# A nanobody against a glyoxalase-like domain

A tryptophan in a surface loop is the landmark of this site on a glyoxalase-like domain-containing protein from Gammaproteobacteria. Nearby lie several acidic side chains and strands bearing hydrophobic residues.

Target sequence: MERFPDIEIYLAVADVDAITQWLRQALDDNTLTLNRAGKGIWRGRTTDAERSIGIMLVERAADGYASLWFDCDATPWLRDADCARDAARELGCEARCSLGGWQPGDDPDRFWQVTPDGRESTIEWPDSGR

Starting nanobody: QVQLQESGGGLVAAGGSLRLSCAASGNVDNLYIFGWYRQAPGKERELVASIVYGVITNYADSVKGRFTISRDNAKNTVYLAMASLKPEDTAVYYCAASTFGRIRLARTGLGSYSYWGQGTQVTVSS

Co-folded model of the target and the binder:
């Protein structure tokens, strides 16, 4: 399987401090911070110049779920689902992500769901902005 | 309720420039994705450019380097600056918006947008 060029997951709970603490461990950067960059928007960047990873957290990105995005392929995760599994386990909350990177013909409303107890399934998650 | 209103279309000579605007009004909280689409006669609607969270931009290959999408968060307005226009750019241009923040999906143009404008005609003469 090919490595994704970036990582995007969704989290049922937007606990900025817990997320920061998890990411310090997961990205091996004890100095990592997430800083407010707007209403419900947080940004950070790892400090290793040779392995610089940009991070964006949006507290209420979809139906009350937060989004967490990493801007490059230098993360420890091959695909979104790998990150979602780690997040669900380490944060103790439901995580959601893309199935396979959104290829032509894919259903844009179909997502992968990971529960905190490790159950995984396909779900339909349409844009609820109606 | 969200309403999207496009403006700035018109007739322009090849090599010219136009700036389209899309003003969002109503319940505009959490409009995270804006996209510009276009539809030429006899063709399917296609993604031209998108912007997510006001900062993450994507462009169709046919417009890269010529078009620029931007957002003024204070005015809830999205712009499409179009330069070096070609007759092939002739189309009705539509603004679309979504409350579902999806950076990767917005890049592909596959997403379902909840809100659409009425469209504005751009005609590029040779």
């Amino acid at each position: 399987m090919e490595r994704f060029p970036d990582i995007e997951i969704y989290l049922a709970v937007a606990d900025v401090d817990a997320i920061t603490q998890w990411l310090r461990q997961a990205l091996d950067d004890n100095t990592l911070t997430l800083n407010r960059a707007g209403k419900g928007i947080w940004r950070g960047r790892t400090t290793d110049a040779e392995r610089s990873i940009g991070i964006m957290l949006v507290e209420r990105a979809a139906d009350g779920y937060a989004s967490l995005w990493f801007d490059c392929d230098a993360t420890p995760w091959l695909r979104d689902a790998d990150c979602a599994r780690d997040a669900a386990r380490e944060l103790g909350c439901e995580a959601r992500c893309s199935l396979g990177g959104w290829q032509p013909g894919d259903d844009p409303d179909r997502f992968w769901q990971v529960t905190p107890d490790g159950r995984e399934s396909t779900i339909e998650w349409p844009d609820s902005g109606r | 309720q969200v309403q999207l209103q496009e403006s700035g279309g018109g007739l322009v000579a090849a090599g010219g420039s136009l700036r389209l605007s899309c003003a969002a009004s109503g319940n505009v909280d959490n409009l995270y994705i804006f996209g510009w689409y276009r539809q030429a006669p006899g063709k399917e609607r296609e993604l031209v450019a998108s912007i997510v969270y006001g900062v993450i931009t994507n462009y169709a290959d046919s417009v890269k380097g010529r078009f620029t999408i931007s957002r003024d968060n204070a005015k809830n307005t999205v712009y499409l600056a179009m330069a070096s226009l070609k007759p092939e750019d002739t189309a009705v241009y539509y603004c679309a918006a979504s409350t579902f923040g999806r950076i990767r999906l917005a890049r592909t143009g596959l997403g379902s947008y909840s809100y659409w404008g009425q469209g504005t005609q751009v005609t590029v003469s040779s």

All structures here, and all verdicts on whether a substitution helps, harms or preserves binding, are computed rather than measured. Numbering is sequential along each chain and follows no antibody scheme. Each variant is built on the running best and compared with it.

## CDR1 and the target's Arg60 loop

Tyr32→Asn outperforms the starting design in silico and becomes the running best. The tyrosine rests against target Val58, Arg60 and Ala61 and hydrogen-bonds to the Arg60 backbone. Asparagine gives up that packing but bonds to the backbones of both Arg60 and Ala61, while binder Tyr53 and Val55 gain contact with target Ala61 and Met56, respectively. A compact amide seems to suit this exposed backbone.

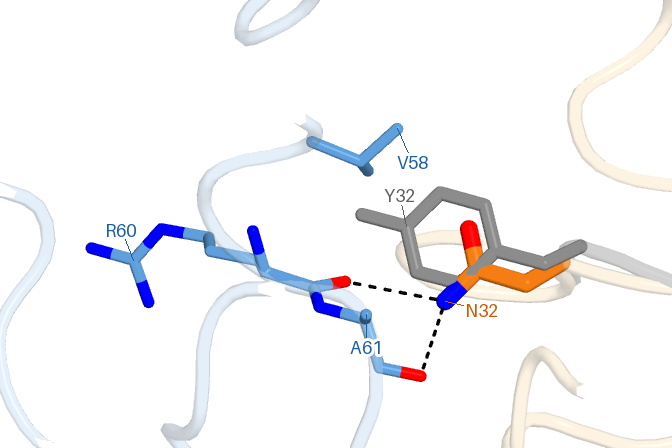
Tyr32→Asn beside target Val58, Arg60 and Ala61, with the old side chain gray, the new one orange and target residues blue. Dashes in these pictures mark polar contacts in a single prediction; a bond that most other predictions lack is treated as absent in the text.

## CDR3 from target Trp102 to Asp127

Leu105→Glu with Thr108→Pro is computed to be strongly unfavorable and is dropped. Position 105 moves from target Trp102 to target Pro108, and the new proline loses threonine's faint contacts. Binder Arg107 also loses its salt bridge to target Asp6. Negative charge near an acidic site, or a stiffened loop, could be responsible.

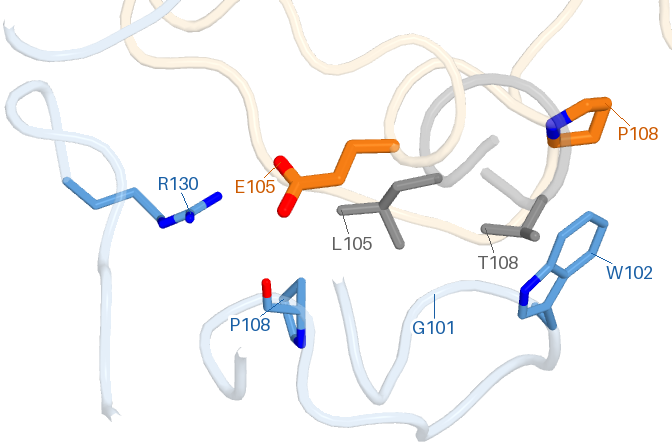
Leu105→Glu and Thr108→Pro near target Gly101, Trp102 and Pro108.

Gly101→Ile with Ile103→Asn underperforms in silico by a wide margin. Position 101 now touches target Glu8 but loses its backbone bond to target Ala61. Asn103 still meets target Trp69, yet neither its backbone nor that of binder Arg104 bonds to Glu8 any longer. The pair appears to disturb how the loop's main chain lies on the target.

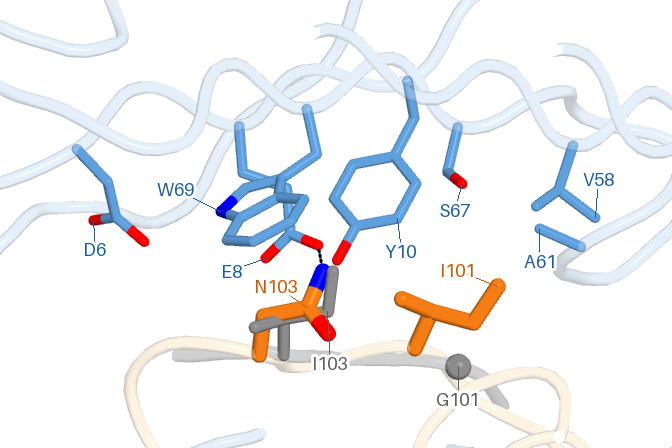
Gly101→Ile and Ile103→Asn among target Glu8, Tyr10, Ala61 and Trp69.

Arg102→Ser with Leu105→Ala is expected to leave affinity about unchanged, so the running best stands. Arginine's salt bridge to target Asp109 and its bond to the target Pro108 backbone give way to serine's hydrogen bonds with target Glu8 and Trp102. Alanine still reaches that tryptophan. The new polar contacts may offset the lost ones.

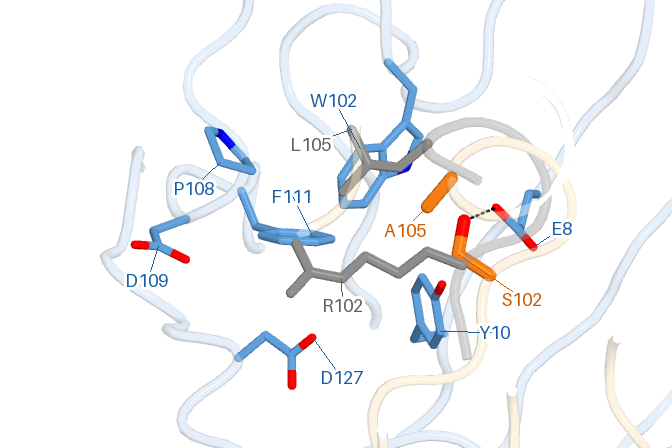
Arg102→Ser and Leu105→Ala with target Glu8, Trp102, Pro108 and Asp109.

Thr99→Asn with Phe100→Met is expected to enhance affinity, and both are carried forward. Methionine keeps phenylalanine's contacts with target Ala62, Phe111 and Trp125, though here not with Tyr10 or Pro126. Both new residues bond through their backbones to target Asp127, and Asn99 also bonds to the target Gly129 backbone. A flexible hydrophobic side chain may let the main chain settle better, but neither substitution is tested alone.

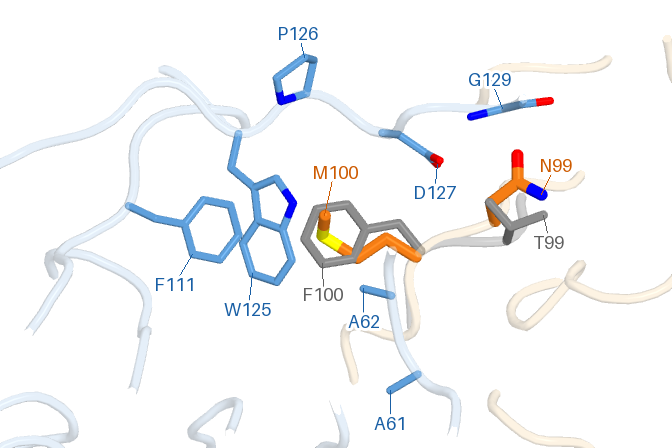
Thr99→Asn and Phe100→Met beside target Phe111, Trp125, Asp127 and Gly129.

## CDR1 together with central CDR3

Asn32→Asp with Ile103→Pro is computed to be highly unfavorable. The complex cannot be modelled reliably, so there are no new contacts to inspect. On chemical grounds, proline lacks the backbone NH that could bond to target Glu8, and aspartate cannot donate asparagine's hydrogen bonds to the target backbone at Arg60 and Ala61. Either loss could matter.

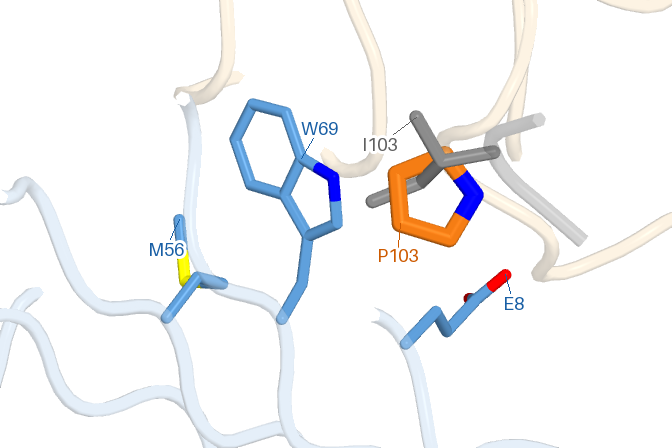
Ile103→Pro with target Glu8, Met56 and Trp69.

Ile33→Thr with Leu105→Gly outperforms the running best in silico, and both substitutions are kept. Position 33 has no lasting contact with the target before or after, and glycine only grazes target Trp102, where leucine was packed. The gains lie further along the loop: binder Thr108 bonds to the backbone of that tryptophan, and binder Leu110 trades target Gln103 for Asp106 and Pro108. Glycine may allow the loop to reseat, although an indirect effect of Thr33 is also possible.

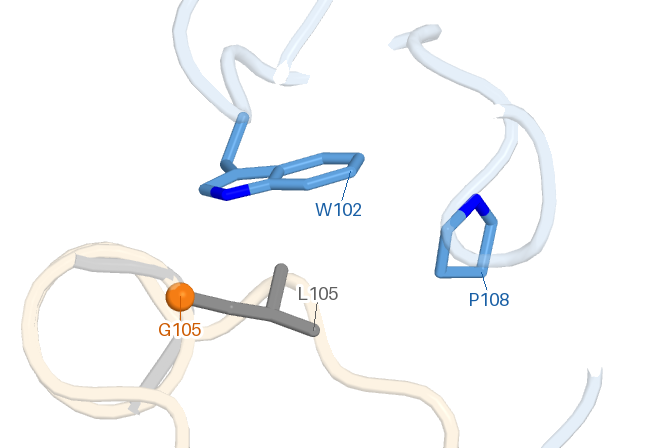
Leu105→Gly next to target Trp102 and Pro108.

## The base of CDR3 and the loop beyond it

Ser98→Val with Arg102→Val is expected to reduce affinity sharply. Val98 presses against target Asp127, which serine only brushed. Val102 leaves target Pro108 and Phe111 for Trp102, and binder Gly101 loses its backbone bond to target Ala61. Since an earlier variant tolerates serine at 102, losing arginine is unlikely to be the whole explanation.

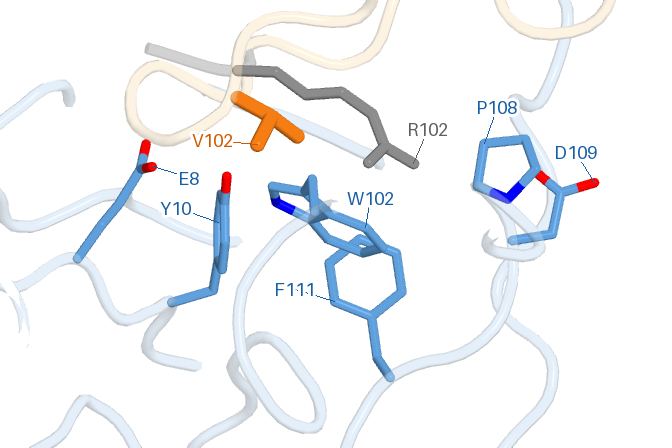
Arg102→Val among target Trp102, Pro108, Asp109 and Phe111.

Ser98→Asn with Ile103→Leu underperforms heavily in silico. Leucine preserves isoleucine's contacts with target Glu8 and Trp69, while Asn98 leans on target Asp127. As in the previous variant, binder Thr108 loses its bond to target Trp102. The shared pattern suggests that position 98 has little room, though the partner substitutions may contribute.

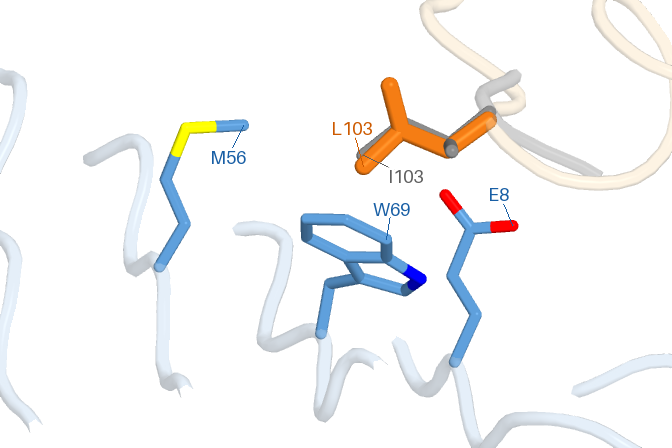
Ile103→Leu beside target Glu8, Met56 and Trp69.

Asn99→His with Gly105→Leu is computed to be roughly neutral and is not adopted. Histidine keeps the backbone bond to target Asp127 but loses the side-chain bond that asparagine makes there in the running best. Leucine returns to target Trp102, and the contacts recently gained by binder Thr108 and Leu110 disappear. Those contacts thus seem linked to glycine, yet the even outcome cautions against crediting it alone for the earlier gain.

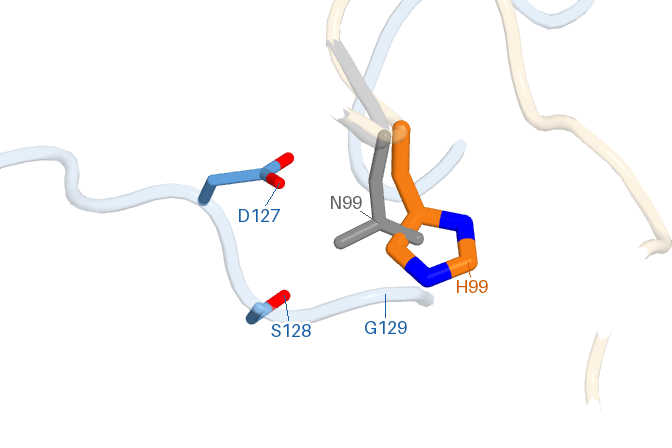
Asn99→His alongside target Asp127, Ser128 and Gly129.

## Binder position 110 on the tryptophan loop

With Leu110→Gln, predicted affinity stays about level, and leucine is retained. Leucine lies across target Trp102, Asp106 and Pro108, whereas glutamine finds no stable partner. Binder Arg102 also loses its packing against target Pro108 and Phe111. The contacts do not explain why these losses cost so little.

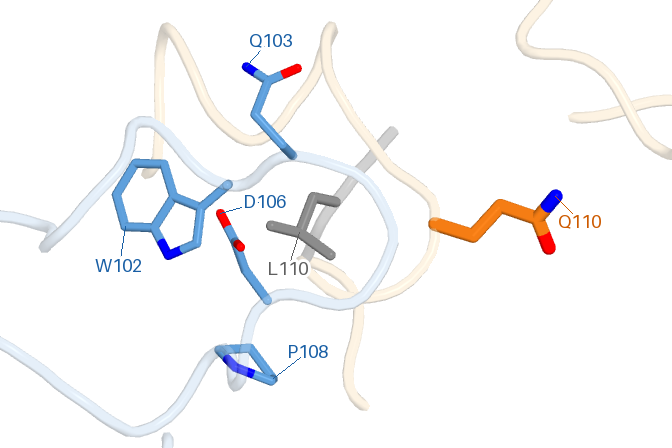
Leu110→Gln near target Trp102, Asp106 and Pro108.

Leu110→Gly performs on a par with the running best in silico and does not replace it. Glycine merely skims the target loop, while binder Arg102 gains contact with target Trp102. Together, these single substitutions suggest that leucine's packing here is dispensable.

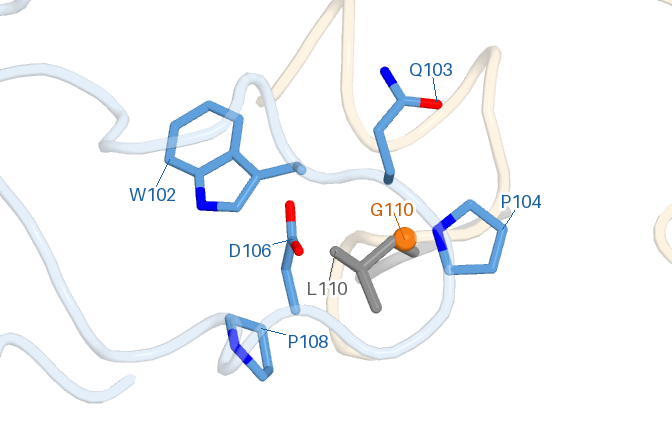
Leu110→Gly against target Trp102, Gln103, Pro104 and Pro108.

## The strand surface at target Met56 and Trp69

Tyr53→Phe with Ile56→Pro is expected to reduce affinity greatly. Lacking the hydroxyl, Phe53 cannot bond to target Ser67, and it keeps target Met56 while losing Val58 and Ala61. Proline gives up isoleucine's contacts with target Met56 and Trp69. The nanobody shifts, and binder Asn99 and Met100 lose their backbone bonds to target Asp127, which suggests that CDR2 helps position the whole interface.

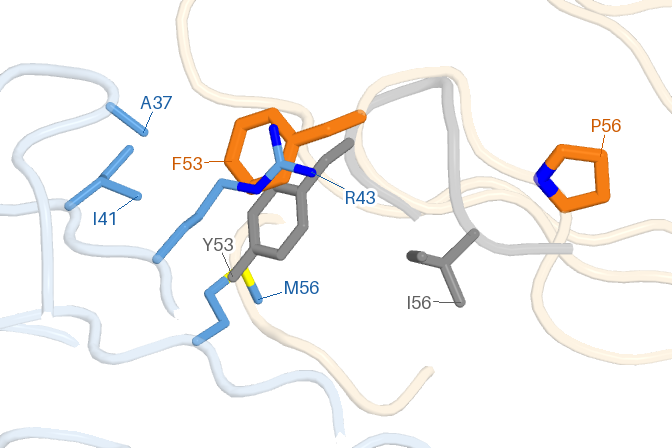
Tyr53→Phe and Ile56→Pro near target Ile41, Arg43 and Met56, with the old binder laid onto the new pose.

Ile103→Thr with Leu110→Phe is computed to be unfavorable. Threonine keeps the existing contacts and adds a side-chain bond to target Glu8, while phenylalanine covers leucine's patch plus target Gln103. Binder Ser112 loses its bond to target Asp109, but that also happens in the neutral Leu110→Gly variant. The contacts give no clear cause, although threonine may be too polar beside target Trp69.

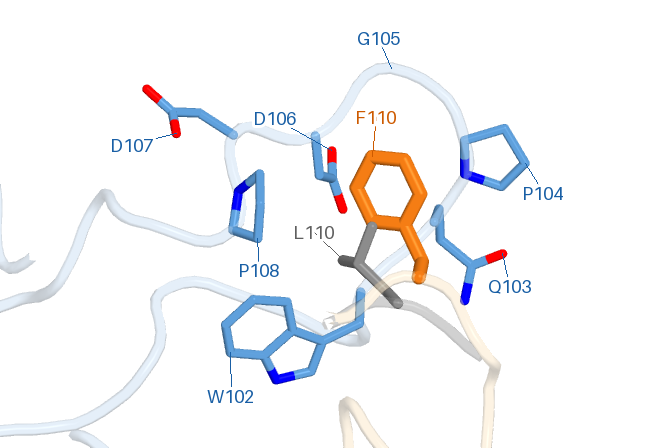
Leu110→Phe over target Trp102, Gln103, Asp106 and Pro108.

Ile103→Phe underperforms the running best in silico. The backbone bond to target Glu8 and the contact with Trp69 persist, and the ring adds packing against target Glu8 and Met56. Binder Leu110, however, slips off target Pro108. Shape may matter more at 103 than the extent of contact.

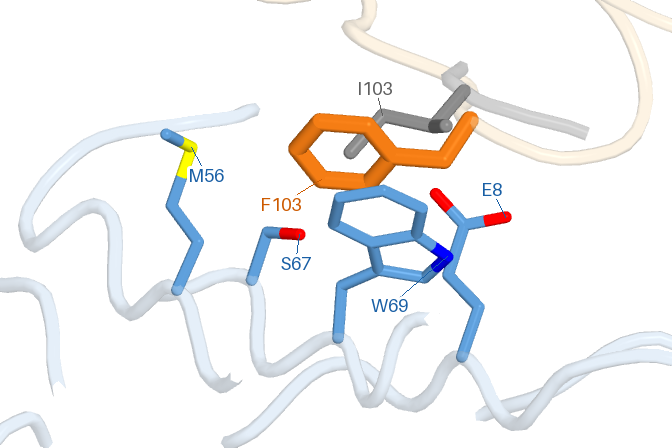
Ile103→Phe among target Glu8, Met56, Ser67 and Trp69.

## The whole interface

The best design overall carries Tyr32→Asn, Ile33→Thr, Thr99→Asn, Phe100→Met and Leu105→Gly. It far outperforms the starting nanobody in silico, and its interface is predicted with confidence.

Final nanobody: QVQLQESGGGLVAAGGSLRLSCAASGNVDNLNTFGWYRQAPGKERELVASIVYGVITNYADSVKGRFTISRDNAKNTVYLAMASLKPEDTAVYYCAASNMGRIRGARTGLGSYSYWGQGTQVTVSS

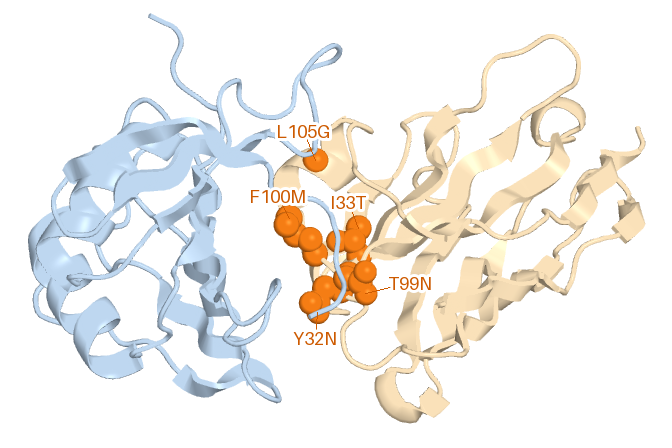
The final complex, with the target pale blue, the binder pale orange and side chains that differ from the start as orange spheres.

The predictions favor a CDR3 whose backbone, from positions 99 to 104, hydrogen-bonds to target Asp127, Tyr10, Ala61 and Glu8. The preferred side chains are asparagine at 99 paired with a flexible, hydrophobic methionine at 100, then glycine at 101 and isoleucine at 103. Every variant replacing that isoleucine fares worse, though only phenylalanine is tested alone. Binder Arg104 forms modelled salt bridges with target Asp6 and Asp80, and binder Arg107 with Asp6, so positive charge appears to suit this patch, but neither position is varied.

Outside CDR3, the predictions favor a small hydrogen-bond donor at 32, with Tyr53 and Ile56 covering the target's hydrophobic strand surface. Binder positions 102, 105 and especially 110 allow some latitude. With the caution that the evidence comes from paired substitutions, the predictions argue against enlarging binder Ser98 or Gly101, placing acidic residues at 32 or 105, or introducing proline at 56, 103 or 108.